Substitutions in a minibinder against a Rhodococcus YbaB/EbfC protein

The starting design is a 65-residue minibinder that lays its second strand alongside a strand of its target, a YbaB/EbfC DNA-binding family protein from Rhodococcus. All structures and effects on binding here are computed rather than measured.

Target sequence: MDTAETTITTATARNRSGTVSVRTTEQGLPVDLHIDQSELRYGAAQLAEQIVSLCRRATLEAAALHREELAGRGMPEGLLNRLGLPTHDDVQRARRDDARTAGSPSATGW

Starting design: SNLKSQTGKVKLPGMPEPVEVTITAEKSDESEEEIRKAFREPLSKVQPPEFVEFLVELLVKPMKN

Co-folded model of the target and the binder:
């Protein structure tokens, strides 16, 4: 009874300047939001887009942490895949896409 | 250093604890309606409506002075 009720996997994502920070569960539900300084000076639409992007990143990271927790308890990979939980590689790929246009390996010989 | 923090909590369905929101921001030149329109559509696709409305109200609260 005690182990299942109150443990919710969460993760935090923040924008590059650190002025907006979002924490969500693996299902994307918000846990925490911090907005620092006047982000509204750049317009509400830009702030909304930042929050949406951070929600998606935090959710992906929380889901990957949740996958690791279940795997550590012995859940087989096939079940983790059926649950749709991202791997660490999925998270790293998403981070590269956010940071730059990804996809061109410089050392392709094949 | 003169910026005021606004903190609030909202209870969402399915969450065991209230969600805490902290905003340290200056007032916007945009109207309340512009802020509401800018936030409702994109955020409603990723967040529950109770949270979206709470966030919008927290952002526009300084404008009502």
């Amino acid at each position: 009874m005690d182990t299942a009720e109150t443990t919710i996997t969460t993760a935090t994502a923040r924008n590059r300047s650190g002025t907006v920070s979002v924490r969500t569960t693996e299902q994307g539900l918000p846990v925490d939001l911090h907005i620092d300084q006047s982000e509204l000076r750049y317009g509400a639409a830009q702030l909304a887009e930042q929050i949406v992007s951070l929600c998606r990143r935090a959710t992906l990271e929380a889901a990957a942490l949740h996958r690791e927790e279940l795997a550590g308890r012995g859940m087989p990979e096939g079940l983790l895949n059926r649950l749709g939980l991202p791997t660490h590689d999925d998270v790293q790929r998403a981070r590269r896409d956010d940071a730059r246009t990804a996809g061109s390996p410089s050392a392709t010989g094949w | 250093s003169n910026l005021k923090s606004q903190t609030g909590k909202v209870k969402l369905p399915g969450m065991p604890e209230p969600v805490e929101v902290t905003i340290t921001a200056e007032k916007s030149d945009e109207s309340e309606e512009e802020i509401r329109k800018a936030f409702r559509e994109p955020l409603s696709k990723v967040q529950p409506p109770e949270f979206v409305e709470f966030l919008v109200e927290l952002l526009v609260k300084p404008m009502k002075n």

Binder Glu20, Thr22 and Thr24 form backbone hydrogen bonds along the target from Val31 to Gln37. The binder's first helix rests Ala38, Phe39, Leu43 and Val46 against the target helix beginning at Ala44, while binder Leu12, Met15 and Phe51 gather around the target loop containing Leu29 and Pro30. Each design is compared with the parent sequence, the best one so far.

Introducing M15V and I23L greatly decreases predicted affinity. In the parent, Met15 reaches target Thr25 and Leu29, and Ile23 lies against target Ile35. Valine has less reach and leucine is less suited to strands, but no reliable pose emerges to show which matters.

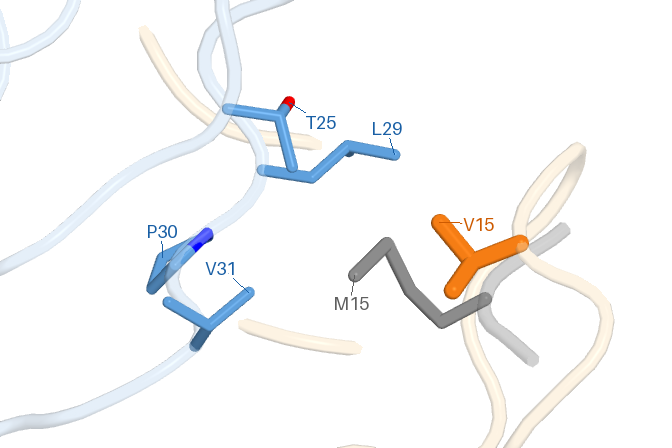
M15V near target Thr25, Leu29, Pro30 and Val31, with the old side chain gray, the new one orange and target residues blue. Here and below, any dashes link polar atoms that lie close in one sampled model; the discussion ignores those that don't recur across predictions.

The variant with E30K and F39H is predicted to bind far worse. Binder Glu30 had hydrogen-bonded to the backbone of target Ala44, and Phe39 had covered target Ala44, Leu47, Ala48 and Ile51. The pose is now uncertain. Reversing a charge and putting polar histidine on that nonpolar patch are both plausible causes.

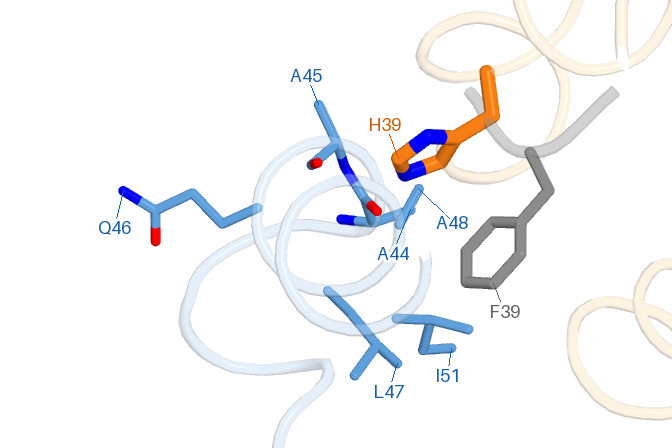
F39H laid onto the parent's pose, near target Ala44, Leu47, Ala48 and Ile51.

In terms of predicted binding, L3M with S5K is an improvement and becomes the parent sequence. Leu3 only grazed target Gln37, whereas flexible Met3 settles against target Ser38. Binder position 5 has no lasting target contact with either residue. The new contact may help, although the substitutions are not tested apart.

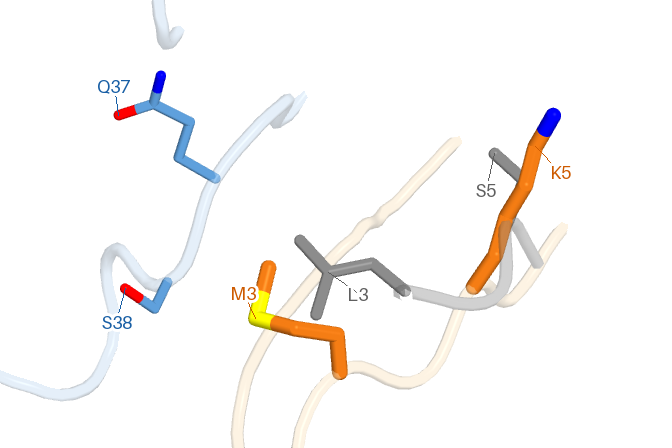
L3M and S5K, with target Gln37 and Ser38.

Once I35W and P42L are made, the binder is expected to grip far more loosely than the parent. Its Ile35 had rested on target Ala44, and Pro42 had brushed target Ala48 and Val52. The added bulk may hold the helices apart, but there is no dependable pose to confirm this.

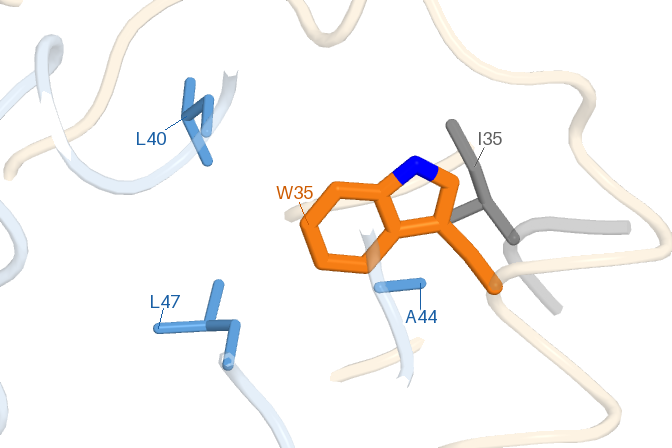
I35W near target Leu40, Ala44 and Leu47.

With V19I, P42N and F51M, the modelled binder appears to bind much less tightly and finds no convincing placement. Binder Val19 had touched target Pro30 and Val31, Pro42 had skimmed the target helix, and Phe51 had met target Pro30 and Leu33. Losing a flat ring against proline could be costly, though any of the three may contribute.

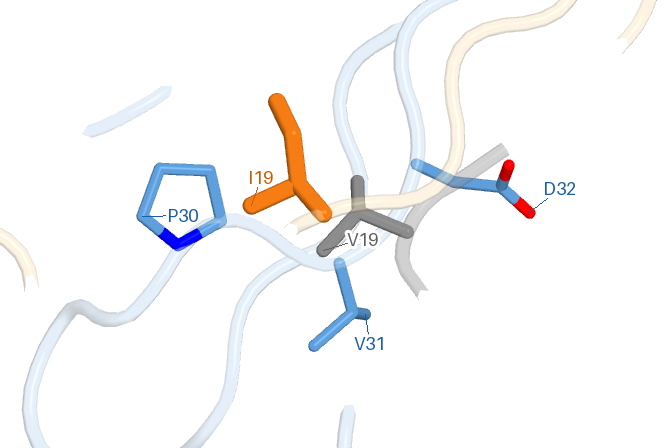
V19I near target Pro30, Val31 and Asp32.

The prediction for E26G, P42N and P62A is much better binding, and this design becomes the parent sequence. Glu26 had leaned on target Ser38, whereas Gly26 makes a backbone hydrogen bond with target Ile35. Asn42 sits more fully against target Ala48, and position 62 remains without steady contact.

The strand pairing also slides by two residues, so binder Thr22 now bonds with target Val31 and Leu33, and Thr24 with Leu33 and Ile35. Binder Met3 moves to target Asp36, Leu12 to Leu29 and Val21 to Val31, while binder Met15 and Pro16 release target Thr25 and Ile8. Glycine's backbone freedom may permit this new register, but its effect is not isolated.

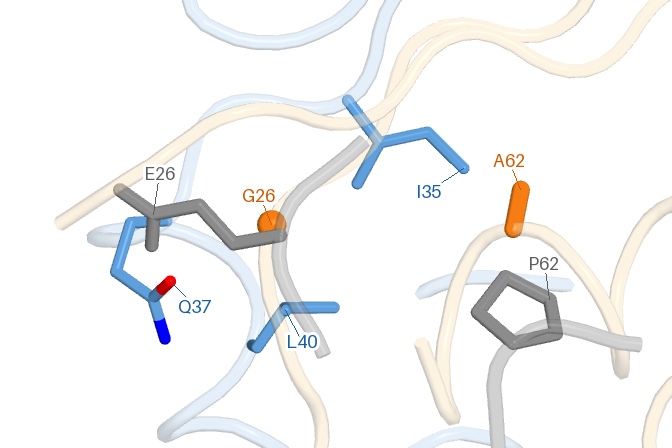
E26G and P62A, with the old binder laid onto the new pose and target Ile35, Gln37 and Leu40 shown.

Introducing K27Y, F51Y and M63L leaves predicted affinity about unchanged, and the parent stays. Tyr27 keeps the bond to target Gln37, consistent with its coming from the binder's backbone. Leu63 gains a firmer contact with target Leu40, while Tyr51 keeps target Leu29 but loses Pro30, and binder Met15 leaves Leu29. These changes may offset one another.

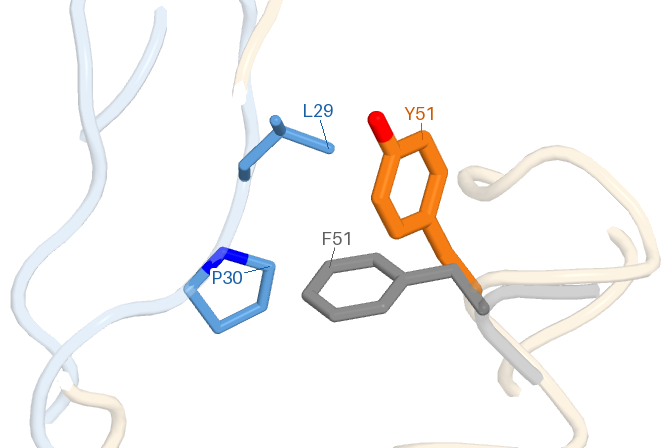
F51Y beside target Leu29 and Pro30.

The variant with G26I and K45Q is predicted to bind far worse. Ile26 contacts target Glu39 and Leu40 in place of glycine's backbone bond to Ile35, and Gln45 loses lysine's faint contact with target Arg56. The pose shifts, returning binder Leu12 and Val19 to target Pro30, as at the start. This suggests that a branched side chain at 26 fits the newer register poorly.

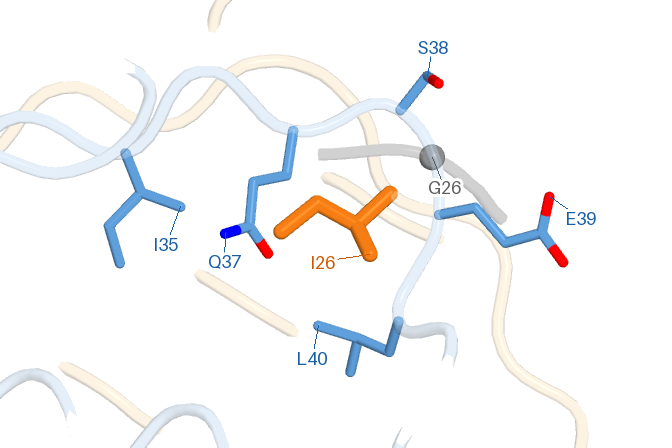
G26I, with the old binder laid onto the new pose, near target Ile35, Gln37, Glu39 and Leu40.

In terms of predicted binding, the combination of A25Y, E30I and F39L is a large step backward. Ala25 fitted against target Ile35, but bulky Tyr25 only grazes target Gln37. Ile30 adds contact with target Leu40 but cannot make glutamate's hydrogen bond to Ala44. Leu39 retains target Ala48 while losing Leu47 and Ile51, and binder Thr22 loses its bond to target Val31. The damage may be shared among these sites.

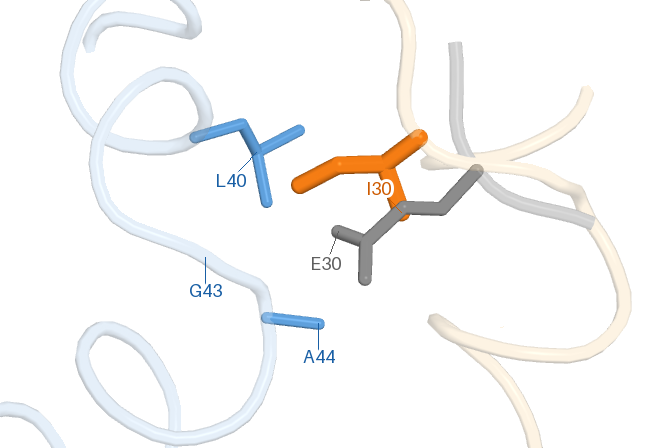
E30I near target Leu40, Gly43 and Ala44.

Once K45L and F51Y are made, the binder is expected to grip about as tightly as the parent, which is retained. Leu45, like lysine, scarcely reaches target Arg56. Tyr51 keeps both target Leu29 and Pro30 here and adds a hydrogen bond to the Pro30 backbone. That bond brings no evident gain, perhaps because it only replaces bonds to water.

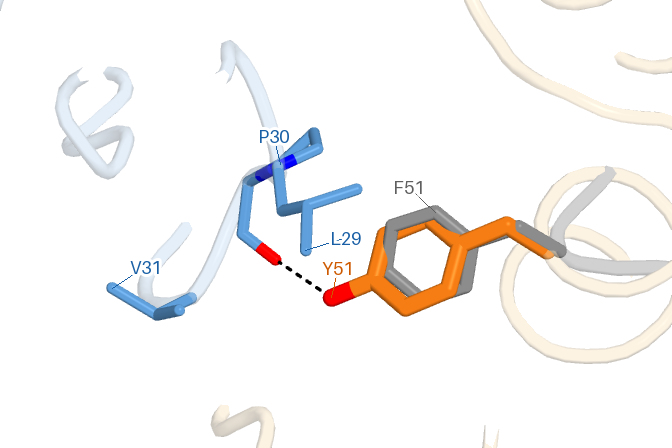
F51Y beside target Leu29, Pro30 and Val31.

With T22I and K27L, the modelled binder appears to bind less tightly. Ile22 pairs with target Leu33 and Ile35 and touches His34, restoring the starting register. Leu27 loses the backbone bond to target Gln37 and merely brushes Leu40. The slipped strand probably explains the decline, though either substitution could cause it.

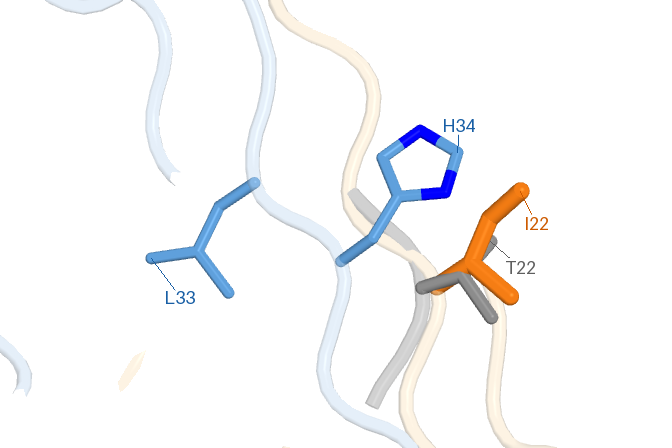
T22I, with the old binder laid onto the new pose, near target Leu33 and His34.

The prediction for A38L and Q47R is much worse binding. Ala38 fitted closely against target Ala44 and Ala45, whereas the larger Leu38 meets Arg41 and Ala44 in a shifted pose. Arg47 loses glutamine's hydrogen bond to the backbone of target Gly28 and most of its contact with Pro30. Both sites may have little room for a longer side chain.

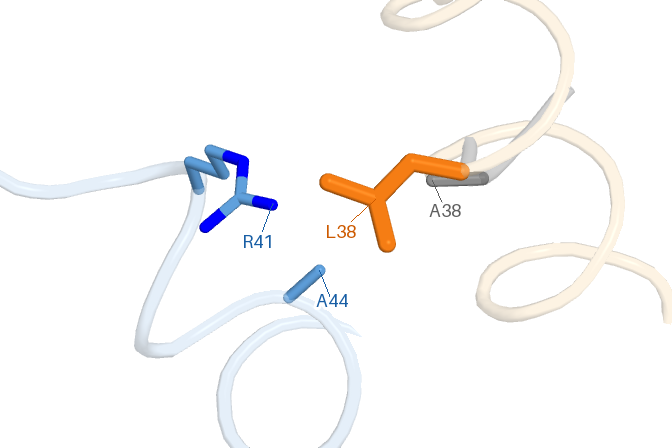
A38L, with the old binder laid onto the new pose, near target Arg41 and Ala44.

Introducing T24I, A38K and F39V greatly decreases predicted affinity. Ile24 still touches target His34 but pairs with Ile35 and Gln37, again the starting register. Lys38 loses alanine's contacts, and Val39 only skims target Ala44, leaving the patch that phenylalanine covered. Weaker helix packing and the strand's slip probably both contribute.

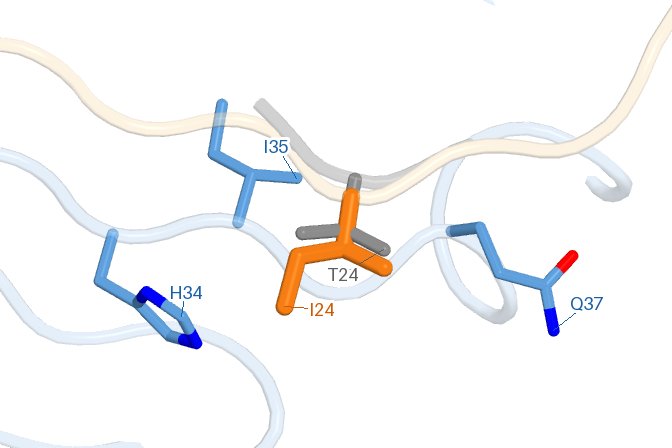
T24I, with the old binder laid onto the new pose, near target His34, Ile35 and Gln37.

The variant with M3E, F51M and L59N is predicted to bind far worse, with no trustworthy pose. Glu3 would put a negative charge near target Asp36, and Met51 removes the ring from target Leu29 and Pro30. Binder Leu59 only brushed target Leu33 and Ile35, but polar asparagine there could weaken the binder's own core.

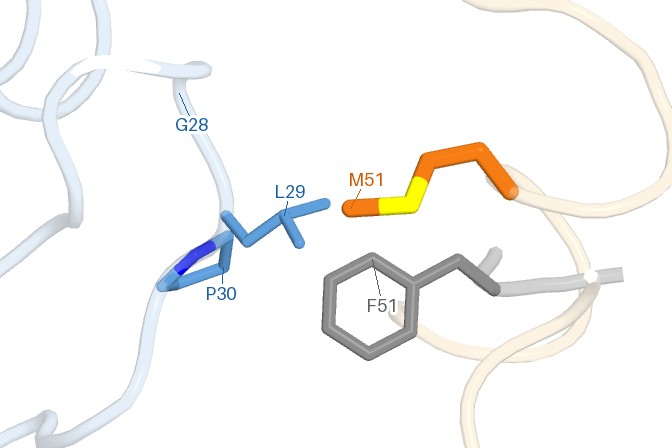
F51M laid onto the parent's pose, near target Gly28, Leu29 and Pro30.

In terms of predicted binding, the combination of A25G, G26S and L55R is a large step backward, and the placement is again unresolved. Gly25 removes the methyl group that met target Ile35, Ser26 restricts the backbone that bonded to it, and Arg55 brings charge to where leucine touched target Pro30. Any of these could disturb the interface.

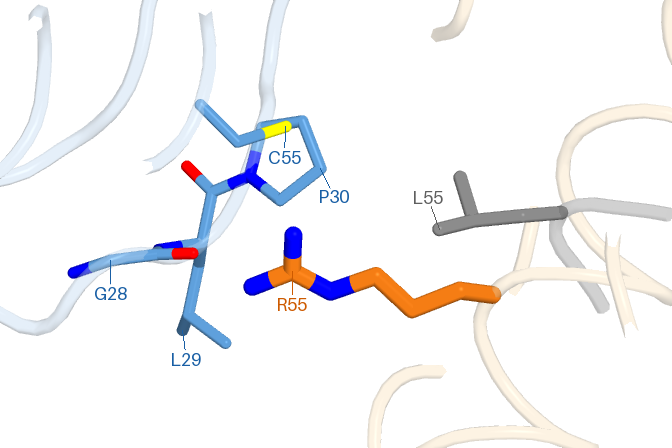
L55R laid onto the parent's pose, near target Gly28, Leu29, Pro30 and Cys55.

Once E34Y and N42E are made, the binder is expected to grip about as tightly as the parent, which stays. Tyr34 lies against target Ala44, which glutamate hardly reached. Glu42 keeps contact with target Ala48 but approaches the like-charged Glu49, so repulsion may cancel the added packing.

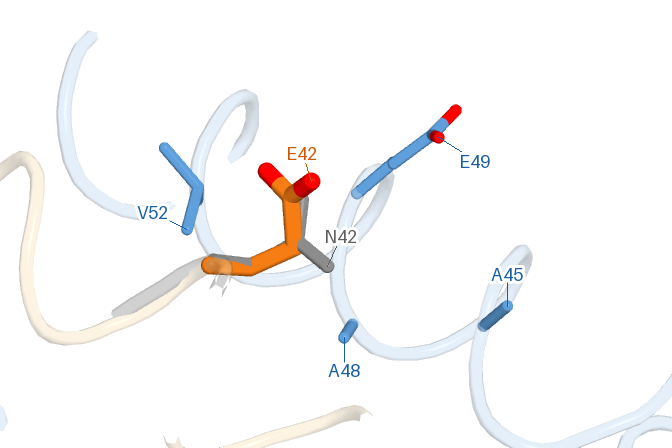
N42E near target Ala45, Ala48, Glu49 and Val52.

The best design overall carries L3M, S5K, E26G, P42N and P62A. It is predicted to bind far better than the starting design, with a confidently modelled interface.

Final design: SNMKKQTGKVKLPGMPEPVEVTITAGKSDESEEEIRKAFRENLSKVQPPEFVEFLVELLVKAMKN

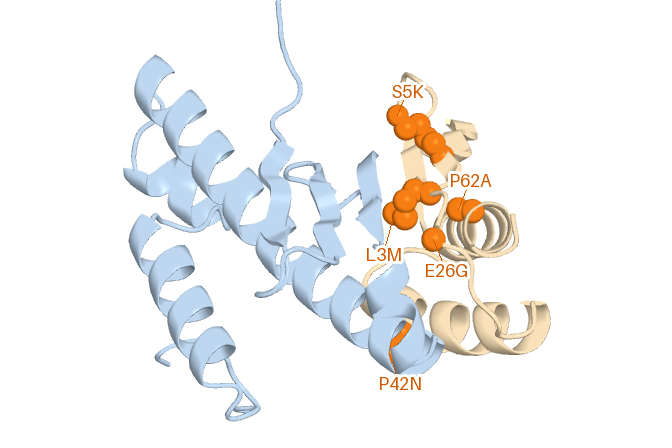
The whole final complex, with the target pale blue, the binder pale orange and side chains that differ from the start as orange spheres.

The predictions favor a binder that pairs with target Val31, Leu33 and Ile35 through the backbones of Thr22, Thr24 and Gly26, with a small Ala25 against Ile35. Against the target helix, they favor Glu30 bonding to the Ala44 backbone, a small residue at binder position 38, and Phe39 covering Leu47, Ala48 and Ile51. At the target loop, they favor Gln47 bonding to Gly28, phenylalanine or tyrosine at 51 over Leu29 and Pro30, and nonpolar support from binder Leu12, Met15 and Leu55.

Binder positions 34, 45 and 63 appear tolerant, and 42 accepts asparagine or glutamate. The predictions argue against bulk at 25, 26, 35 or 38, losing the aromatic ring at 51 or the phenylalanine at 39, and changes that return the strand to its starting register. Because every design combines substitutions, each preference for a single position remains an inference.